# Antibody variants against a HotDog ACOT-type domain

The target is a bacterial HotDog ACOT-type domain-containing protein.

Target sequence: MELISTKICKTSDIGVNDNLFGGTMLSWMDEAGGTYAAIKCCTPNMITLKIDEVVFQRPVKVKEHIKIYGKILSIGKSSIKLKIEAYRLNFNEHGQEDLVCSTQMLFVRINENGRATPIEEMVRVNLVKNL

Starting antibody Fv, with VH and VL each numbered sequentially: VH: QVQLQQWGAGLLKPSETLSLTCAVYGGAVSHMDLSWIRQPPGKGLEWIGEILMIGSTNYNPSLKSRVTMSVDTSKNQFSLKVSSVTAADTAVYFCARWVLGEDFNGVWGKGTTVTVSS VL: QSVLTQPPSASGTPGQRVSISCSGSSSNIGGHIVWWYQQLPGTAPKLLIFDKDIRPSGVPDRFSGSKSGTSASLAISGLRSEDEADYYCAADDDSLNMHVFGTGTKVTVL

Co-folded model of the target and the binder:
């Protein structure tokens, strides 16, 4: 798993029970995954097609720090599937990390008409070669 | 390691529908682009089409009107249907995980012989 | 009417180098990576090589590929009796929007 993003939970990120709003966590994970997909596929034209089952394991409070990790699960003709995991740092445990949320996300390359288009052939080859 | 096991009816009459199934072991069908290829007796390989993990399909234009591919994620299987078969559809049919930049190991099923009577 | 054309056969003695050509067009080989498959008798094809030197685990480096313009070639150096098989080239084709296979070459070891 590669570290792809870090966040600090701010007072503006809190929902109704003094916890990080689940929608905000998903937004952070989708942005991190989208940037990771774009970098790996060498194109900014990657969109989220599917977010699989999401289970929130632990709450996040104001001032807590979040690490978001990514891993390539598979590469298709027009798509890349990622495992995305978010961890909170436990500063009382010398930076131990607690799983907060995990999901799998499918990103697809699109053309100017918003339709799926193949990821460049040599880009796909290089990604598979390095897996 | 990913393995593919395939099955289906081997003997058909003209006008029937060919139906083949391929089960995936050692990986999730939802993580794969999948294809079907056929080989008539004593002849070369013919690409039938593919179903991509994004849900879209691409079919050989000469077969497109008769071909349907689908995925069943609950059973971890994918399938091929070819309608209105004739003797020209007699072949060994292979399921395969797509290898174009996706997986160097190239995983094929062992093949299913389909015979269409004259 | 195959899009990719190969010689129907090739032969050599053990230890020799055998080359298999694959002729295509600008819509396939000219713009796409060429794949090579080996099919032993009675078995499914397996990926042998793609591009020039990218091989699945277990494929020896005596198999190599090359491409010039709209043609490709597979070379087998140090020919061995176990190399007796059918060989197919393949590539995507932009005009047909499909994957296309070559006509196949039967390699015989004398």
């Amino acid at each position: 798993m590669e570290l792809i993003s870090t966040k600090i939970c701010k007072t503006s990120d809190i929902g109704v029970n003094d916890n990080l709003f689940g929608g905000t966590m998903l937004s952070w994970m989708d942005e991190a995954g989208g940037t990771y997909a774009a970098i790996k596929c060498c194109t900014p034209n990657m969109i989220t097609l599917k977010i699989d089952e999401v289970v929130f394991q632990r709450p996040v409070k104001v001032k807590e720090h979040i690490k978001i990790y990514g891993k390539i699960l598979s590469i298709g003709k027009s798509s890349i599937k990622l495992k995305i995991e978010a961890y909170r740092l436990n500063f009382n445990e010398h930076g131990q990390e607690d799983l907060v949320c995990s999901t799998q996300m499918l990103f697809v390359r699109i053309n100017e008409n918003g339709r799926a288009t193949p990821i460049e052939e040599m880009v796909r080859v290089n990604l598979v070669k390095n897996l | 390691q990913v393995q593919l096991q395939q099955w289906g009816a081997g003997l058909l009459k003209p006008s029937e529908t060919l139906s083949l199934t391929c089960a995936v072991y050692g990986g999730a069908v939802s993580h794969m682009d999948l294809s079907w290829i056929r080989q008539p007796p004593g002849k070369g390989l013919e690409w039938i089409g593919e179903i991509l993990m994004i849900g879209s399909t691409n079919y050989n234009p000469s077969l497109k009107s008769r071909v349907t591919m689908s995925v069943d994620t609950s059973k971890n299987q994918f399938s091929l249907k070819v309608s209105s078969v004739t003797a020209a559809d007699t072949a060994v049919y292979f399921c395969a995980r797509w290898v174009l930049g996706e997986d160097f190991n190239g995983v094929w099923g062992k093949g299913t012989t389909v015979t269409v009577s004259s | 009417q195959s899009v990719l054309t190969q010689p129907p056969s090739a032969s050599g003695t053990p230890g020799q180098r055998v080359s298999i050509s694959c002729s295509g067009s600008s819509s396939n080989i000219g713009g796409h990576i060429v794949w090579w498959y080996q099919q032993l008798p009675g078995t499914a094809p397996k990926l042998l090589i793609f591009d020039k030197d990218i091989r699945p685990s277990g494929v020896p480096d005596r198999f190599s590929g090359s491409k010039s313009g709209t043609s490709a070639s597979l070379a087998i150096s140090g020919l061995r009796s176990e190399d007796e098989a059918d060989y197919y080239c393949a590539a995507d084709d932009d005009s047909l929007n499909m994957h296309v296979f070559g006509t196949g070459t039967k390699v015989t070891v004398l």

Every structure and binding outcome described here comes from computation, and none from measurement.

## The CDR loops on the target's strands and helix

The first mutant is VH G101K/VL I54Y. In the starting design, VH G101 only grazes target V128, and VL I54 only grazes target V125. The pair is predicted to strengthen binding and becomes the working design. The lysine hydrogen-bonds to the backbone of target I72 and lies against L73 and L131, while the tyrosine rests on target K129. Both larger side chains probably fill loosely occupied space, though their contributions cannot be separated.

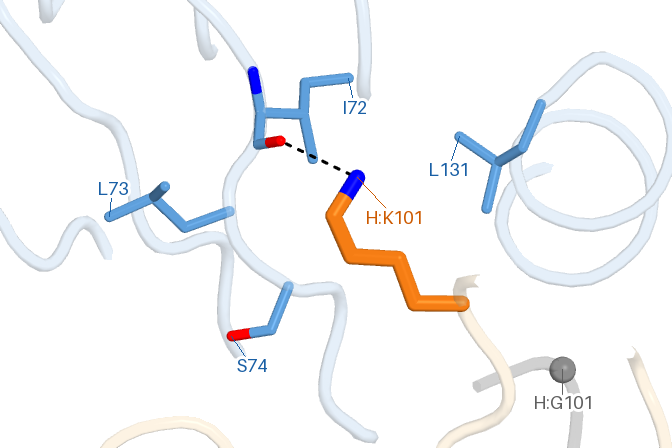
VH G101K, with the old binder laid onto the new pose, the old residue gray, the new one orange and target I72, L73, S74 and L131 blue. Here and below, any dashes link polar atoms that lie close in one sampled model; the text follows the consensus of the predictions, so the two can differ.

VH I54F replaces an isoleucine that touches target L49 and V108. The modelled interaction gets stronger, and the edit is kept. The phenylalanine holds those contacts and extends to target I47, R115 and A116. The pose also shifts, moving VH H31 from target S74 and K81 toward L49, K50 and L106. A nonpolar side chain with greater reach seems to suit this largely hydrophobic patch.

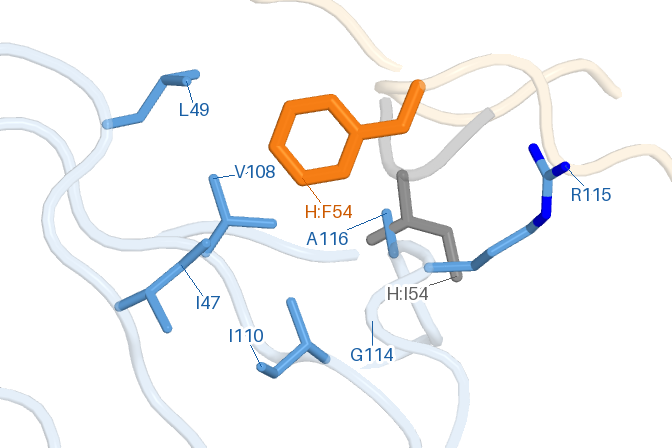
VH I54F among target I47, L49, V108, R115 and A116, with the old binder laid onto the new pose.

In VH D33T/VL Y54R, the outgoing aspartate hydrogen-bonds to the backbone of target K77 and S78 and to the S78 side chain, and the tyrosine touches target K129. This mutant is a poorer predicted binder than the working design. Threonine still meets K77 but loses the hydrogen bonds, and arginine brings a positive charge close to K129. Either could account for the decline.

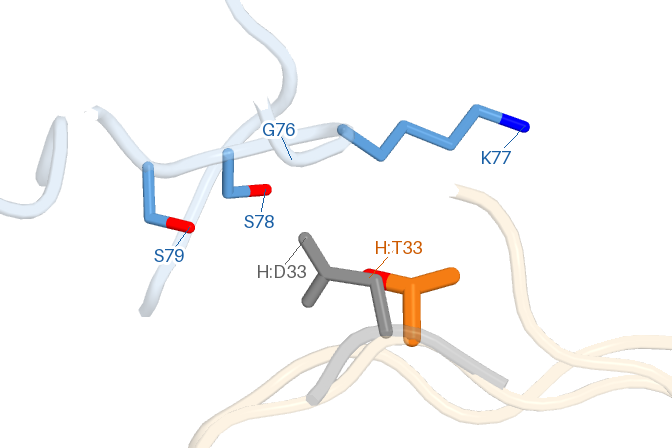
VH D33T beside target G76, K77, S78 and S79.

VH D33W/L100I alters the same aspartate together with a leucine that touches target V128 and shares a backbone hydrogen bond with I75. It scores far below the working design. Tryptophan leans on target K77 without bonding to the loop, and isoleucine keeps V128 but loses the link to I75. The bulky ring and the β-branched side chain may each disturb the close approach that backbone hydrogen bonds require.

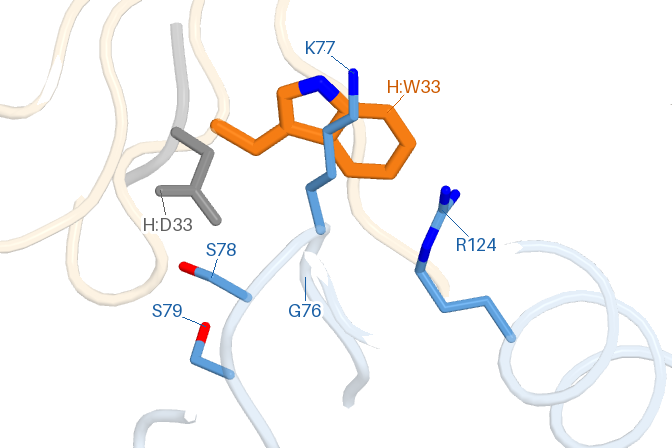
VH D33W with target G76 to S79 and R124.

The next mutant is VH M53R/VL I33L. The methionine sits against target S79 and V108, while the isoleucine contacts target E121, M122 and V125 on the helix. The edits are predicted to diminish binding sharply. Leucine reproduces the isoleucine's contacts, whereas arginine hydrogen-bonds to S79 and lies against target L49 and V108. Placing a charge among those nonpolar residues is the likelier cost, although neither edit is tested alone.

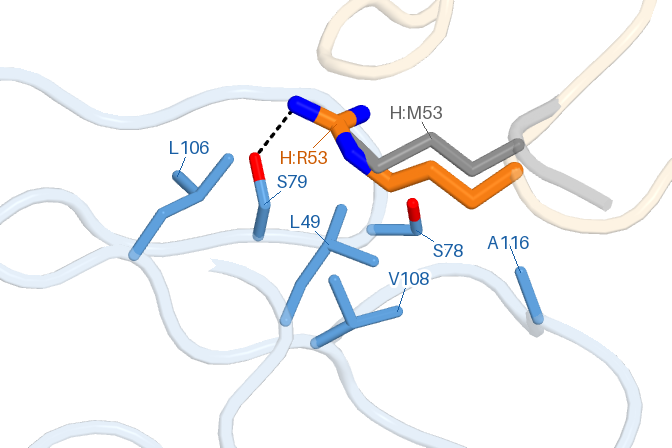
VH M53R near target L49, S79, L106 and V108.

## CDR-H2 and the VL framework

VH F54N/S56R changes the phenylalanine spanning target I47, L49, V108, R115 and A116, and a serine bonded to the A116 backbone. The modelled interaction gets much weaker. Arginine preserves the serine's hydrogen bond, but asparagine retains only V108, and the pose shifts so that VH H31 returns to target S74 and K81. A short polar side chain probably covers the patch poorly, and the arginine may add a cost of its own.

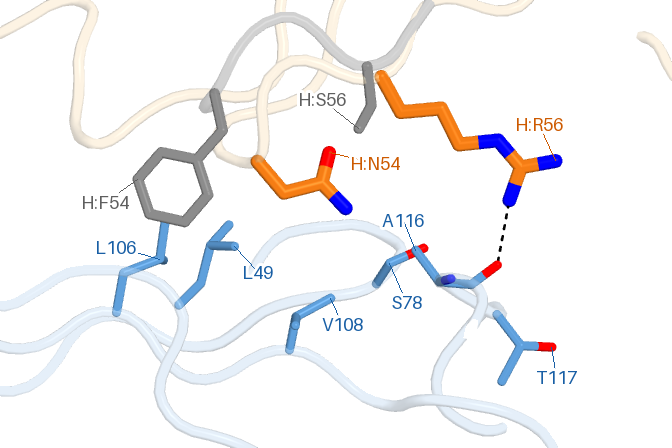
VH F54N/S56R near target L49, V108, A116 and T117, with the old binder laid onto the new pose.

VH F54L alone puts leucine in place of the ring on that patch. Predicted binding is essentially unchanged, and the working design keeps phenylalanine. Leucine makes only light contact with target I47, L49, I110, G114, R115 and A116, while VH M53 gains target L106. An aromatic ring thus appears dispensable if a nonpolar side chain reaches across the patch, though the contacts do not explain why looser packing costs so little.

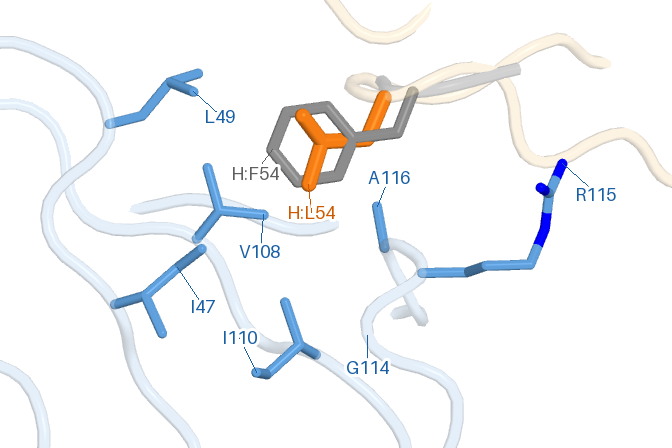
VH F54L among target I47, L49, V108, I110, R115 and A116.

VH F54I/S56Q restores the starting isoleucine at the patch and replaces the serine bonded to target A116. The mutant scores below the working design. Isoleucine reaches only target L49 and V108, glutamine merely brushes A116, and the pose shifts, returning VH H31 to its starting neighbours. Set beside the leucine result, this suggests that shape matters as well as hydrophobicity, although the lost hydrogen bond may contribute.

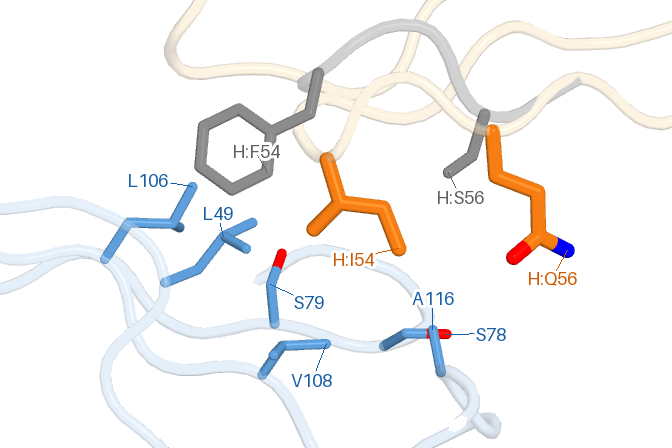
VH F54I/S56Q near target L49, V108 and A116, with the old binder laid onto the new pose.

VL F50M edits a framework residue resting on target V125 and V128. It scores level with the working design and is not adopted. Methionine touches the same valines, so a flexible nonpolar chain apparently serves this face of the helix about as well as a ring.

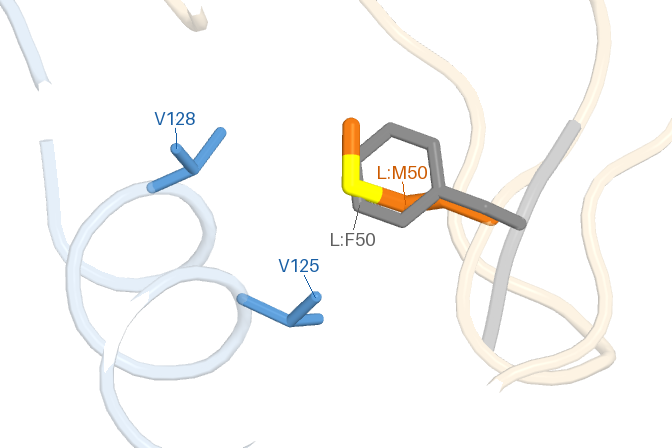
VL F50M against target V125 and V128.

VH M53P/F54G replaces both the methionine on target S79 and V108 and the adjacent phenylalanine on the hydrophobic patch. The pair is predicted to weaken binding. Proline only skims target L49, S78 and A116, glycine scarcely reaches R115, and VH S56 loses its bond to the A116 backbone. Lost nonpolar surface is a plausible cause, and both new residues could also alter the loop's preferred conformation.

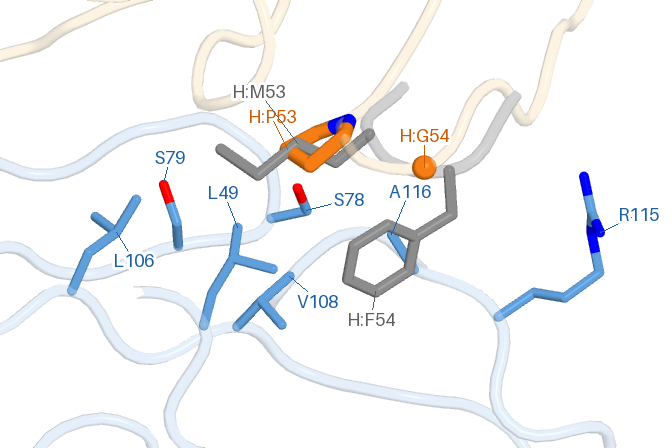
VH M53P/F54G with target L49, S78, V108, R115 and A116.

## The VH loops around target K50 and K77

In VH H31E/K101G, the outgoing histidine contacts target L49, K50 and L106, and the lysine by this stage lies against target S74. The mutant is a better predicted binder and becomes the working design. Glutamate stays on K50 and L106 and forms a salt bridge with K50. Glycine makes little contact, but VH F104 now meets S74. The new charge pair is the most evident explanation, though it is not isolated, and the lysine introduced earlier appears unnecessary in this setting.

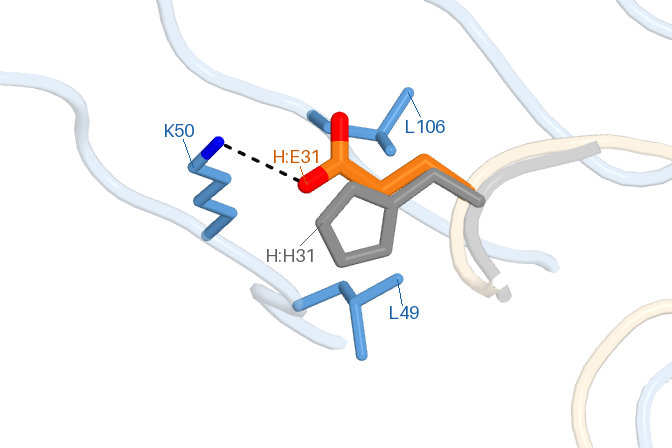
VH H31E beside target L49, K50 and L106.

VH M53W/L100V enlarges the residue on target S79 and V108 and shortens the one that meets target I75 and V128. A much poorer predicted binder results. Valine keeps both the backbone bond and the V128 contact. Tryptophan spreads over target L49, L106 and V108, while VH F54 loses V108 and VH E31 comes near the like charge of target D52. The large ring probably crowds its neighbours, although a cost from valine cannot be excluded.

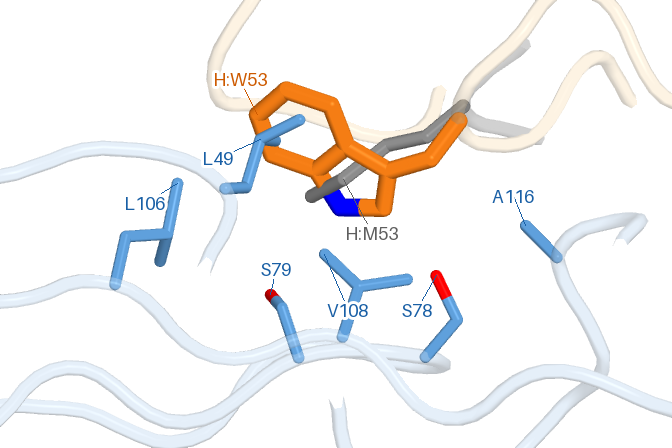
VH M53W near target L49, S79, L106 and V108.

VH L52W/VL F50Y changes a leucine touching target K77, A116 and P118, and the phenylalanine on target V125. The modelled interaction gets weaker. Tyrosine keeps V125, whereas tryptophan leaves K77 to lie along target A116, T117 and P118, and VH D33 fits less closely against target S78. Extra bulk beside that loop may be unfavourable, as may a hydroxyl near the nonpolar helix face.

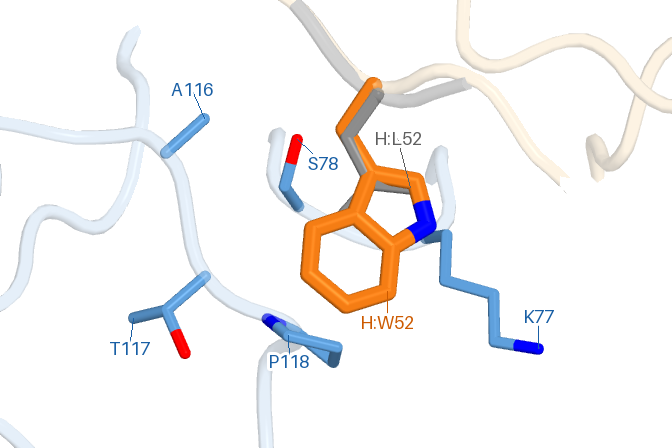
VH L52W with target K77, S78, A116, T117 and P118.

## The acidic residues of VH and VL

VL D51S removes an aspartate that touches target V125 and forms a salt bridge with K129. The edit leaves predicted binding about where it was, and the aspartate stays. Serine hydrogen-bonds to K129 instead, which suggests that a neutral polar partner can stand in for the charge here.

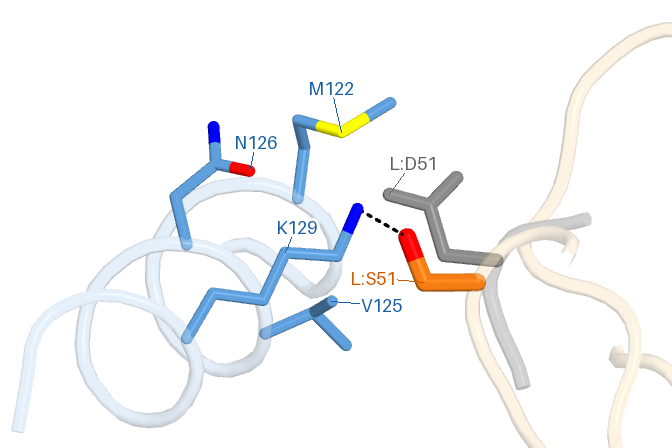
VL D51S beside target M122, V125, N126 and K129.

VH D33E/E102D lengthens the aspartate bonded to target K77 and S78, and shortens a glutamate in faint contact with target K71, L73 and L131. Together the edits are predicted to diminish binding. VH E33 extends the hydrogen bonding to target S79, while VH D102 has no lasting contact, and packing is lost between VH E50 and target K77 and between VH F104 and target S74. These mixed changes do not clearly explain the result, but added hydrogen bonds evidently need not improve a design.

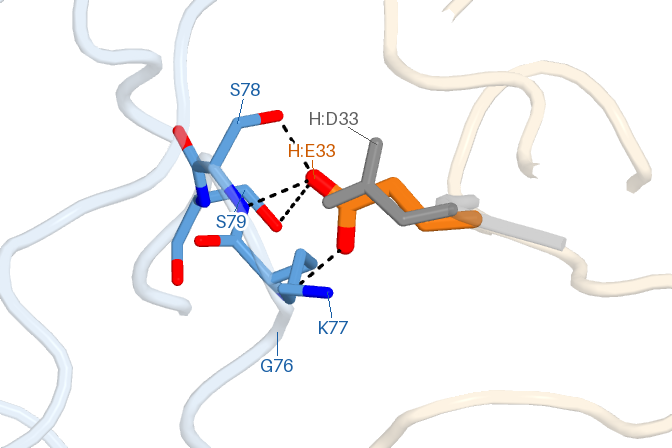
VH D33E beside target G76, K77, S78 and S79.

VH E31F/VL D51T replaces the acids paired with target K50 and K129, respectively. This mutant scores below the working design. Phenylalanine lies on target L49, K50 and L106, and threonine on target V125 and K129, but both salt bridges are gone and VH F54 loses target I47. Because serine is tolerated at VL 51, the VH edit is the likelier cause, although threonine also lacks serine's hydrogen bond.

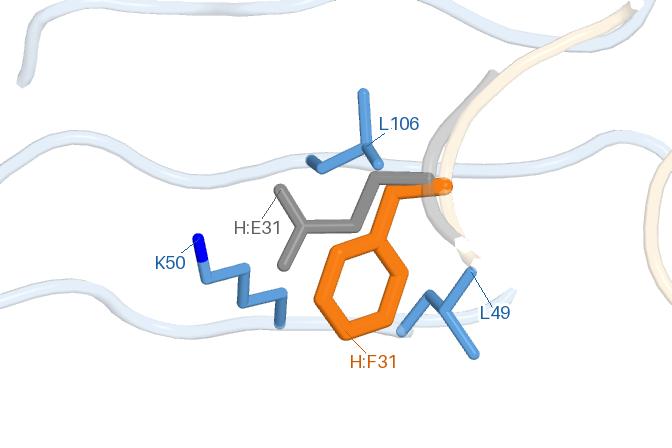
VH E31F against target L49, K50 and L106.

VH E31D/VL Y54I shortens the glutamate on target K50 and L106 and returns the tyrosine on target K129 to isoleucine. The combination is predicted to weaken binding. Aspartate keeps the salt bridge and isoleucine still touches K129, but VL D51 no longer sits snugly against that lysine and VH F104 leaves target S74. The edited residues' own contacts offer no explanation, so the cost may lie in how their neighbours are positioned.

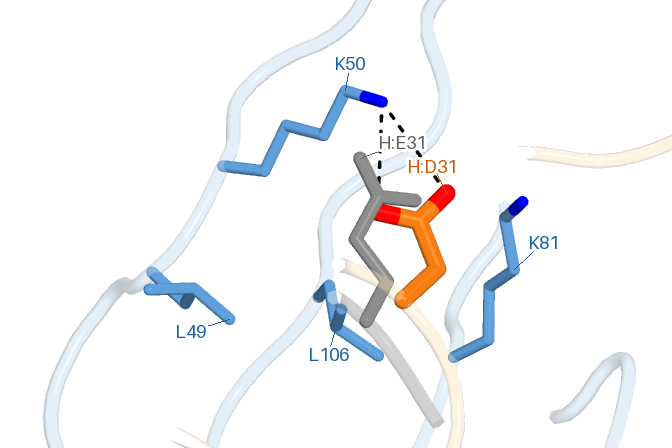
VH E31D near target L49, K50, K81 and L106.

## The interface as a whole

The best design is the working design established by VH H31E/K101G. It differs from the start by VH H31E/I54F and VL I54Y, and is a far better predicted binder, with a confidently modelled interface.

Final sequence: VH: QVQLQQWGAGLLKPSETLSLTCAVYGGAVSEMDLSWIRQPPGKGLEWIGEILMFGSTNYNPSLKSRVTMSVDTSKNQFSLKVSSVTAADTAVYFCARWVLGEDFNGVWGKGTTVTVSS VL: QSVLTQPPSASGTPGQRVSISCSGSSSNIGGHIVWWYQQLPGTAPKLLIFDKDYRPSGVPDRFSGSKSGTSASLAISGLRSEDEADYYCAADDDSLNMHVFGTGTKVTVL

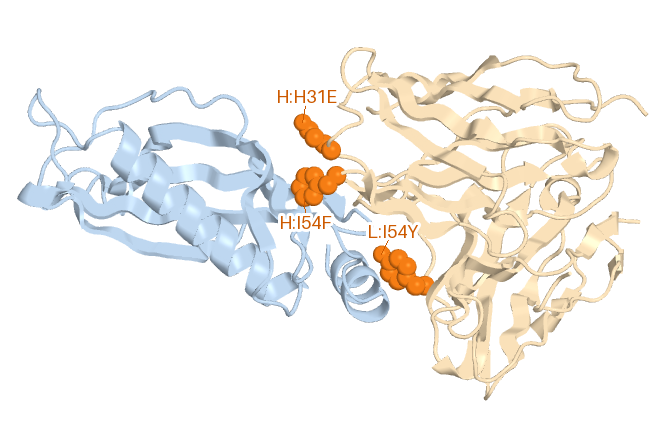
The final complex, with the target pale blue, the binder pale orange and the side chains that differ from the start as orange spheres.

On the target's strands, the predictions favour nonpolar side chains of suitable shape beside a complementary charge. Phenylalanine or leucine at VH 54 covers the patch around target I47 and L49, methionine at VH 53 fits against target V108, and glutamate at VH 31 pairs with target K50. At the target's K77 loop, they favour aspartate at VH 33 for its hydrogen bonds and leucine at VH 52, with VH L100 bonding through its backbone to nearby target I75. VH E50 and W98 also engage K77, though neither is varied.

Along the target's helix, VL H32, I33 and W35 hydrogen-bond to E121 in the model. Phenylalanine or methionine at VL 50 suits target V125, while target K129 is served by aspartate or serine at VL 51 alongside tyrosine at VL 54.

The substitutions to avoid are inferred mostly from paired edits. The predictions disfavour arginine, tryptophan or proline at VH 53, glycine, asparagine or isoleucine at VH 54, added bulk at VH 52, replacement of VH D33 even by glutamate, and a positive charge next to target K129.